# Substitutions in a minibinder against a YolD-like protein

A tyrosine next to a proline marks one edge of the binding site on the target, a YolD-like family protein from Bacillales. Nearby, hydrophobic side chains form a patch bordered by charged and polar residues. All structures and outcomes described here are computed predictions rather than measurements.

Target sequence: MLKDRGTKKWQGFFLTEHVSMLKKMDIEDRKVRKPVLDEQQKLEINDLLVLSLQDGEPIQITLWLDGFIEEIGPFTITKIAPYKRRLYGLYKGGNHSFSFDSLIGAKRI

Starting binder, 77 residues: SMDEEIGREIKGESEALIAELKERLKKEIGSELEMPIMALIKQFEYVIKKIENGEDIEPIAAEFEEVKEATIKYLAP

Here is the predicted structure of the unmutated complex.
């Protein structure tokens, strides 16, 4: 697989690397830092997670995923696995999970 | 009654585990374990609340054992 022999190798490699680097810089420019939650925010999120687990109440979840914020809901918590640091639930008729580490918000719908 | 006795035992053990988890939580403030530990504490608080509300003991005992099993893994050195 020597697709870059001679002149094509230099120009192809440089052009491909240049485009990839510019795309990476654009993506990094759009990322946001992970929000820092205060004690009250953590308590409110925790209350809603466990309420959803106990009562089956759908909630809106906010996640931070590799620099991007995603809103997910209605989401119903079906299992909390603290040992694995993961939460499980139902969303759009399917089983989904996410990490406590990604969790930055929850609210009633 | 036997159910009342079982309920008192589960409540007492839940309170002890909450106290241990709160001590561990102090050490984990800011870490990735903070919110998982908070979730365990809240689940034991629901167990206690259900006992105090007089709910059926068999489902409560099953829930308690599940949360306790999860908690033991966190409290092990």

The binder lays its second helix along target residues K42 to Q54 and against target P82 and F100, while its third helix reaches the target's tyrosine, Y83. Each variant is compared with its parent, the best design up to that point.

## E34K, Q43V and Y74F

In the starting binder, E34 forms a salt bridge with target K42, Q43 rests on target V50, and Y74 touches target P82 and Y83. Against the target, these substitutions make for a far worse predicted binder.

No reliable binding pose emerges, and the parent stays. Placing a lysine opposite a lysine may cause repulsion, but the three effects cannot be separated.

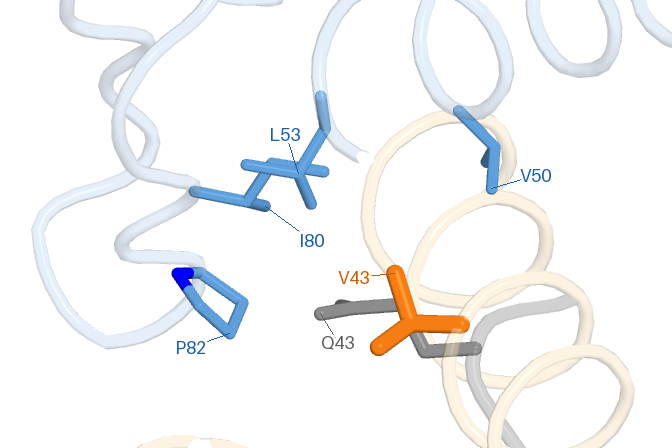
Q43V near target V50, L53, I80 and P82, with the old side chain gray, the new one orange and target residues blue. The close-ups each come from a single predicted structure, whose polar contacts are dashed; a bond that most other predictions lack is treated as absent in the text.

## P77Q

The binder's terminal proline has no lasting contact with the target. If P77Q were made, binding would be expected to improve.

The glutamine lies against target Y83 and hydrogen-bonds to its backbone, which a proline side chain cannot do and which plausibly anchors the binder's end. Elsewhere, binder A39 gains contact with target I80 and binder Q43 with target L53, while binder Y74 leaves target P82. This variant becomes the parent.

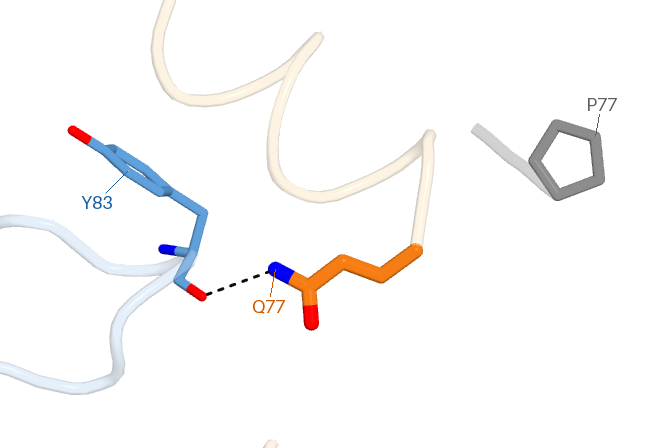
P77Q beside target Y83, with the old binder superimposed on the new pose.

## K26R, M35F and A39V

Binder K26 makes no consistent contact, whereas M35 nestles against target K42, I45 and F100. Binder A39 touches target I80 and has a backbone hydrogen bond to target N46. With these substitutions, predicted binding is sharply down from the parent.

The complex cannot be modelled with confidence, and the variant is dropped. Enlarging two side chains one helical turn apart may overcrowd the hydrophobic patch.

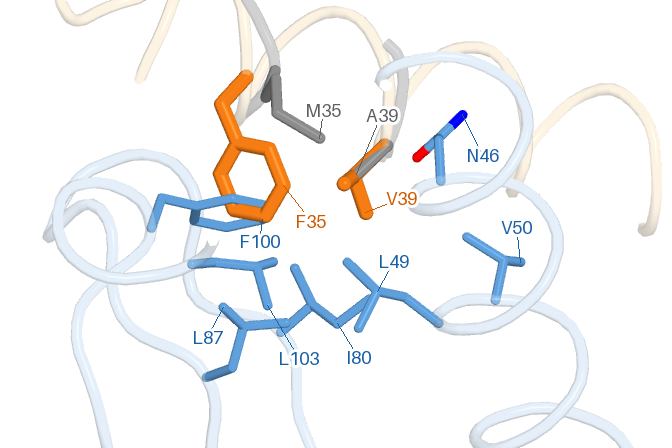
M35F and A39V, overlaid on the parent's pose, near target N46, I80 and F100.

## M35R, A39V and Y46R

Binder M35 and A39 again face the hydrophobic patch, and Y46 lies on target V50 and Q54. The predictions suggest that this set leaves affinity much lower.

No dependable pose is found, so the parent stands. Burying a charge at position 35 is a likely cost. A39V is shared with the previous variant but is not tested alone.

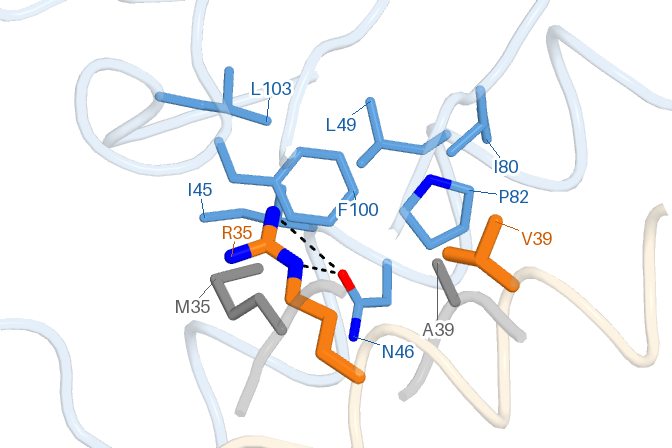
M35R and A39V among target I45, N46, I80 and F100.

## K42M

The binder's own K42 forms a salt bridge with target D47 and leans on target V50. In the K42M variant, predicted recognition of the target is far poorer than in the parent.

The binder has no convincing placement, and the substitution is discarded. Methionine offers a long nonpolar chain like the stem of lysine but has no charge, which suggests that the salt bridge matters.

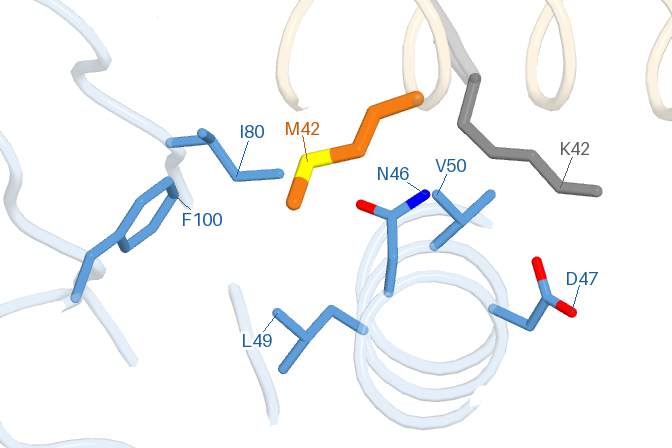
Binder K42M near target N46, D47 and V50.

## M38Y

Binder M38 lies across target K42, L43 and N46, with a backbone hydrogen bond to the last. M38Y makes for a much worse binder in the predictions.

Tyrosine touches the same residues and also target E39, but the hydrogen bond disappears. Binder M35 gains packing with target L103 and binder K42 with target D47, while contacts with target I80 and L53 are lost. The rigid ring may shift the helix off its seat. The parent keeps methionine.

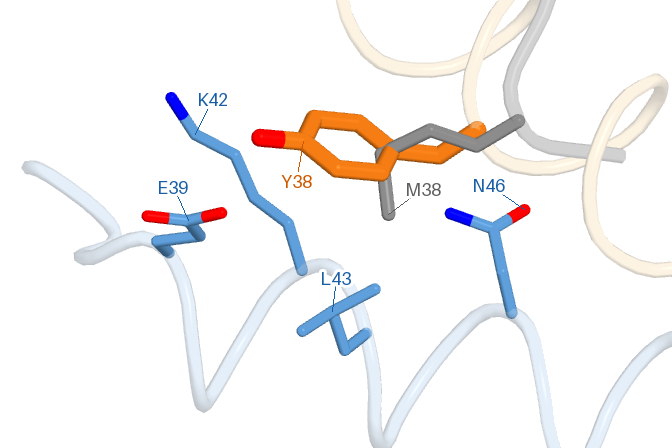
M38Y against target E39, K42, L43 and N46.

## E34W, Y74N and Q77G

Binder E34 pairs with target K42, while binder Y74 and Q77 both engage target Y83. If these substitutions were made, binding would be expected to suffer severely.

The pose is uncertain, and the parent remains. Removing both the acid and the terminal amide probably loosens separate edges of the interface at once.

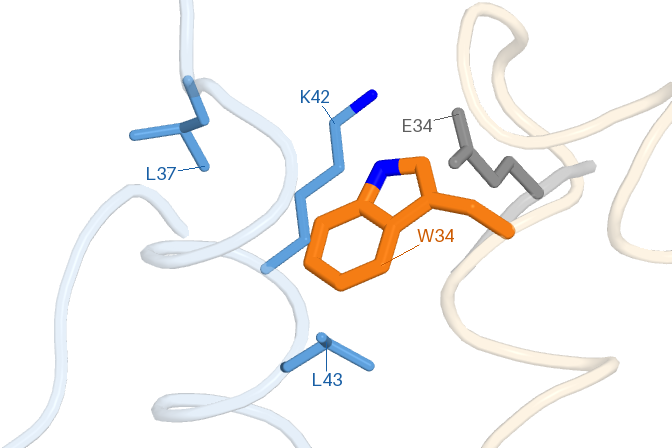
E34W near target L37, K42 and L43.

## M38Q, Q43I and K50T

Binder M38 covers target K42, L43 and N46, binder Q43 touches target V50 and L53, and binder K50 hydrogen-bonds to target Q54. With this set, computed binding falls far below that of the parent.

No trustworthy complex results, and none of the set is kept. Glutamine may pack less well than methionine, and threonine may be too short to reach target Q54.

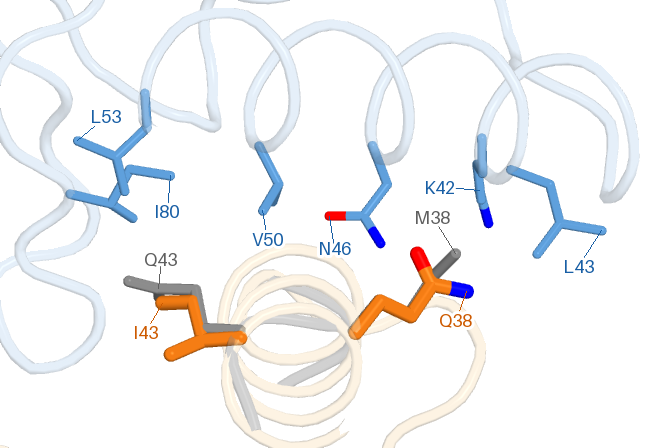
Q43I and M38Q, placed on the parent's pose, near target L43, N46, V50 and L53.

## M35G, Y46K and Q77M

Binder M35 sits against target K42, I45 and F100, binder Y46 against target V50 and Q54, and binder Q77 bonds to the backbone of target Y83. It would seem that these substitutions leave predicted affinity much lower.

The variant finds no clear pose and is set aside. Glycine presumably leaves a hole at the hydrophobic patch and weakens the helix, though the lost ring and amide may contribute.

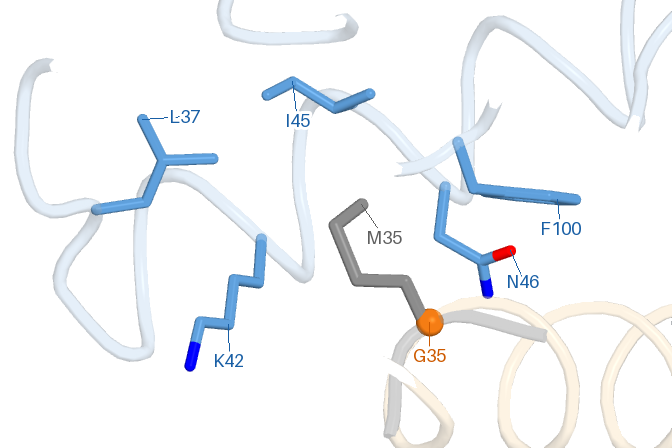
M35G, superimposed on the parent's pose, near target K42, I45 and F100.

## K73Y

Binder K73 rests against target Y83. In the K73Y variant, modelled recognition of the target is far poorer than in the parent.

The new ring still touches target Y83, but binder Q77 loses both its hydrogen bond and its packing there. Binder Q43 also leaves target L53, although binder K42 gains packing on target D47. The tyrosine appears to displace a more useful interaction, and lysine is retained.

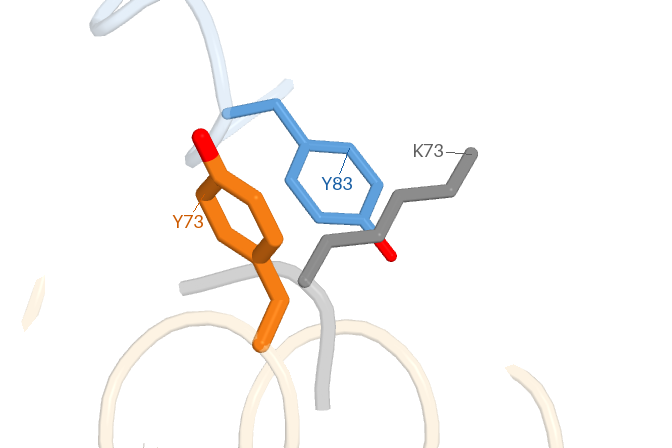
K73Y beside target Y83.

## E32D, L33K and A39T

Binder E32 forms a salt bridge with target R85 but lies near the like charge of target D101. Binder L33 also touches target R85, and binder A39 meets target N46 and I80. Together, these substitutions make for a better predicted binder.

Binder T39 keeps the backbone hydrogen bond and touches target F100 as well as I80. Binder D32 trades the salt bridge for a backbone hydrogen bond, K33 only grazes target R85, and binder P36 loses contact with it. Binder A70 now reaches target Y83 and binder Y74 regains target P82, while binder E34 approaches the like-charged target E39.

Fuller packing by threonine may explain the gain, although it is not isolated. Its similarity in shape to valine also cautions against blaming size at position 39 for the earlier losses. All three substitutions pass into the new parent.

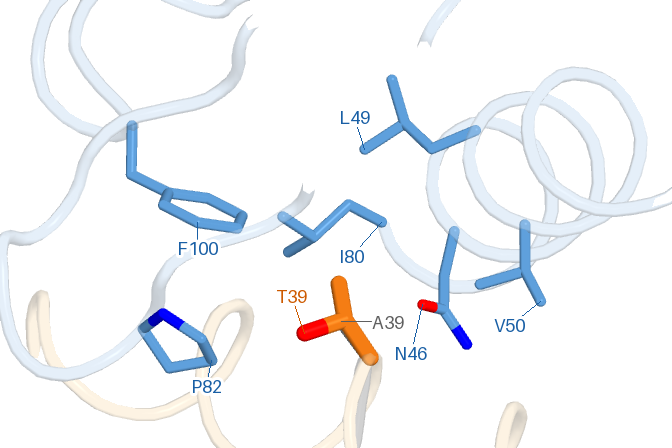
A39T among target N46, L49, V50, I80, P82 and F100.

## E34H, M38Q and Y46H

Binder E34, M38 and Y46 follow the target helix, meeting its K42, its L43 and N46, and its V50 and Q54 in turn. If these substitutions were made, predicted binding would be badly compromised.

No secure pose is obtained, and the parent is unchanged. Losing a salt bridge while making two packing residues more polar probably weakens this whole strip.

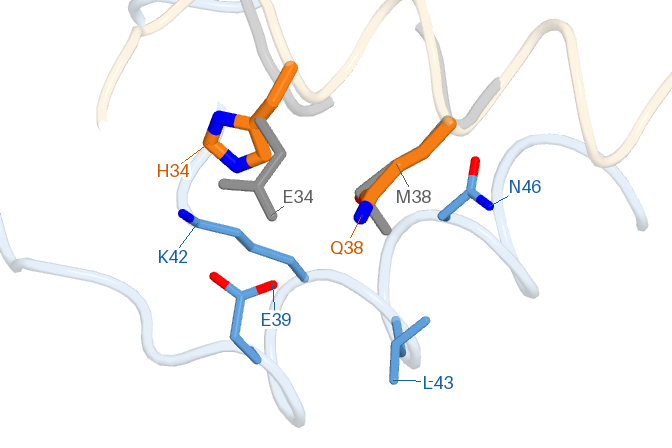
M38Q and E34H, overlaid on the parent's pose, near target E39, K42, L43 and N46.

## K42I

Binder K42 still pairs with target D47 and touches target V50. With K42I, predicted binding is steeply down from the parent.

The binder's position is unresolved, and lysine stays. Isoleucine and methionine differ in shape yet fare alike, strengthening the inference that the charge is needed.

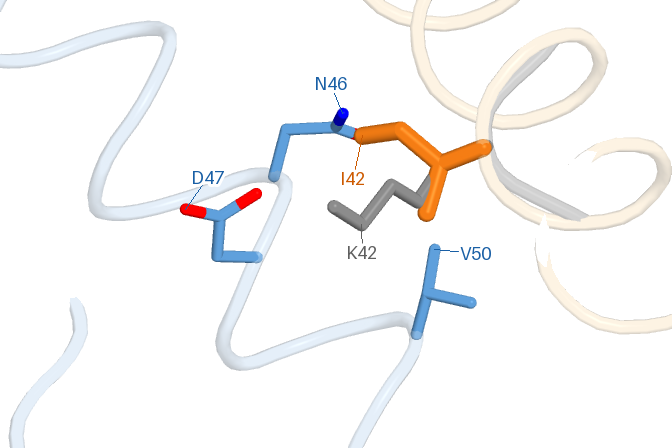
Binder K42I, placed on the parent's pose, beside target N46, D47 and V50.

## E34Y, P36R and K42L

Binder E34 and K42 form salt bridges with target K42 and D47 respectively, and binder P36 fits against target P82 and F100. It would seem that this combination leaves computed affinity far lower.

The variant lacks a credible pose and is not kept. Leucine at position 42 may be damaging enough by itself, judging from the other uncharged replacements there.

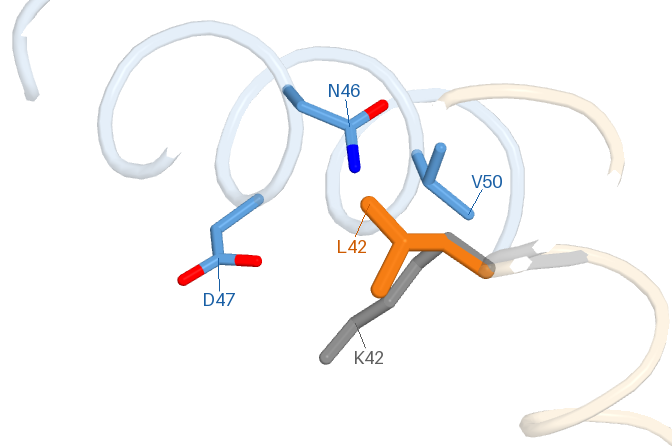
Binder K42L, superimposed on the parent's pose, beside target N46, D47 and V50.

## D32E, K33L and Y74I

Binder D32 has a backbone hydrogen bond to target R85, which K33 only brushes, and binder Y74 touches target P82 and Y83. The first two substitutions restore the starting residues. In this variant, predicted recognition is improved over the parent.

Binder E32 recovers its salt bridge to target R85, now without lying close to target D101, and binder L33 and P36 settle against that arginine. Binder I74 keeps the tyrosine's partners. Binder E34 is no longer near target E39, and binder Q77 loses its packing on target Y83 but keeps the hydrogen bond.

Better charge pairing may account for the gain, though isoleucine's share is unknown. This variant becomes the parent.

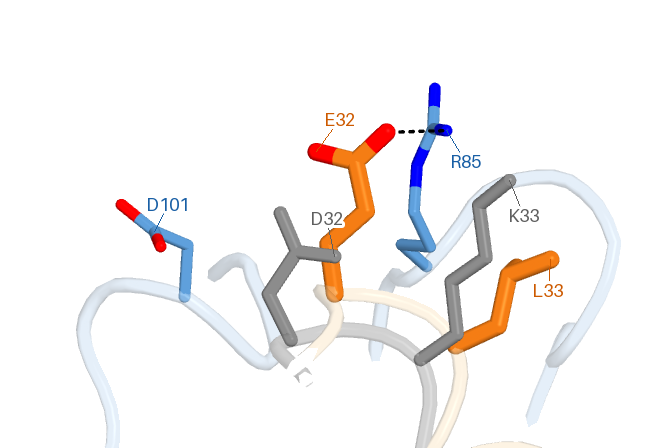
D32E and K33L near target R85 and D101.

## P36W

Binder P36 is tucked among target P82, R85 and F100. Against the target, P36W makes for a far worse predicted binder.

No well-defined complex forms in the model, probably because tryptophan is too large for a space that fits proline. The parent is retained.

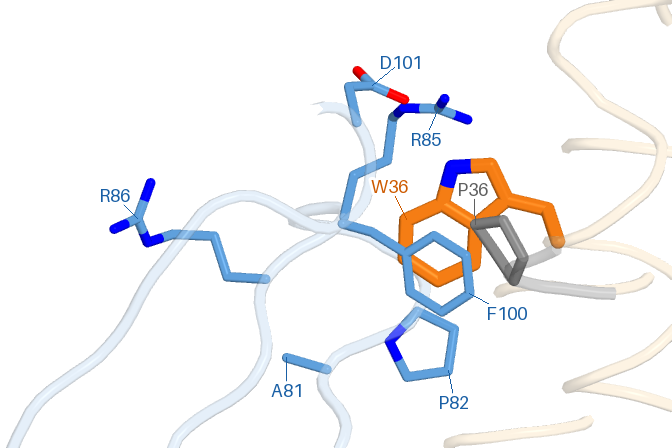
P36W among target P82, R85, F100 and D101.

## What the target asks of a binder

The best design is the D32E, K33L and Y74I variant. It differs from the start by A39T, Y74I and P77Q, and is predicted to bind far better, with a confidently modelled interface.

Final sequence: SMDEEIGREIKGESEALIAELKERLKKEIGSELEMPIMTLIKQFEYVIKKIENGEDIEPIAAEFEEVKEATIKILAQ

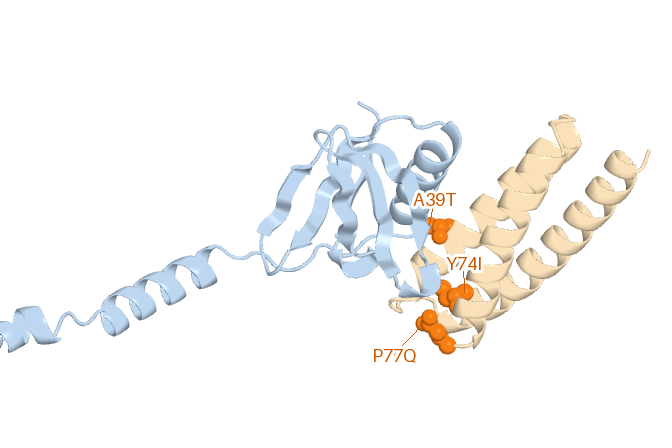
The final complex, with the target pale blue, the binder pale orange and the side chains changed by A39T, Y74I and P77Q as orange spheres.

The predictions favor a binder helix that presents flexible or compact side chains to the centre of the site: M35 against target I45 and F100, P36 against target P82 and F100, M38 across target L43 and N46, and T39 against target I80 and F100.

Around this core they favor complementary charges. The evidence is strongest for binder K42 opposite target D47, while support for binder E32 and E34, opposite target R85 and K42, comes only from combined substitutions. At the edges, the preferred design holds target Q54 with Y46 and the hydrogen-bonding K50 and E63. It surrounds target Y83 with K73, a hydrophobic residue at 74 and a glutamine at 77 that bonds to the backbone.

The predictions disfavor hydrophobic replacements for binder K42 and large aromatic rings at binder positions 36, 38 and 73. A bigger side chain can keep its own partners, as at 38 and 73, and still cost the interface a hydrogen bond.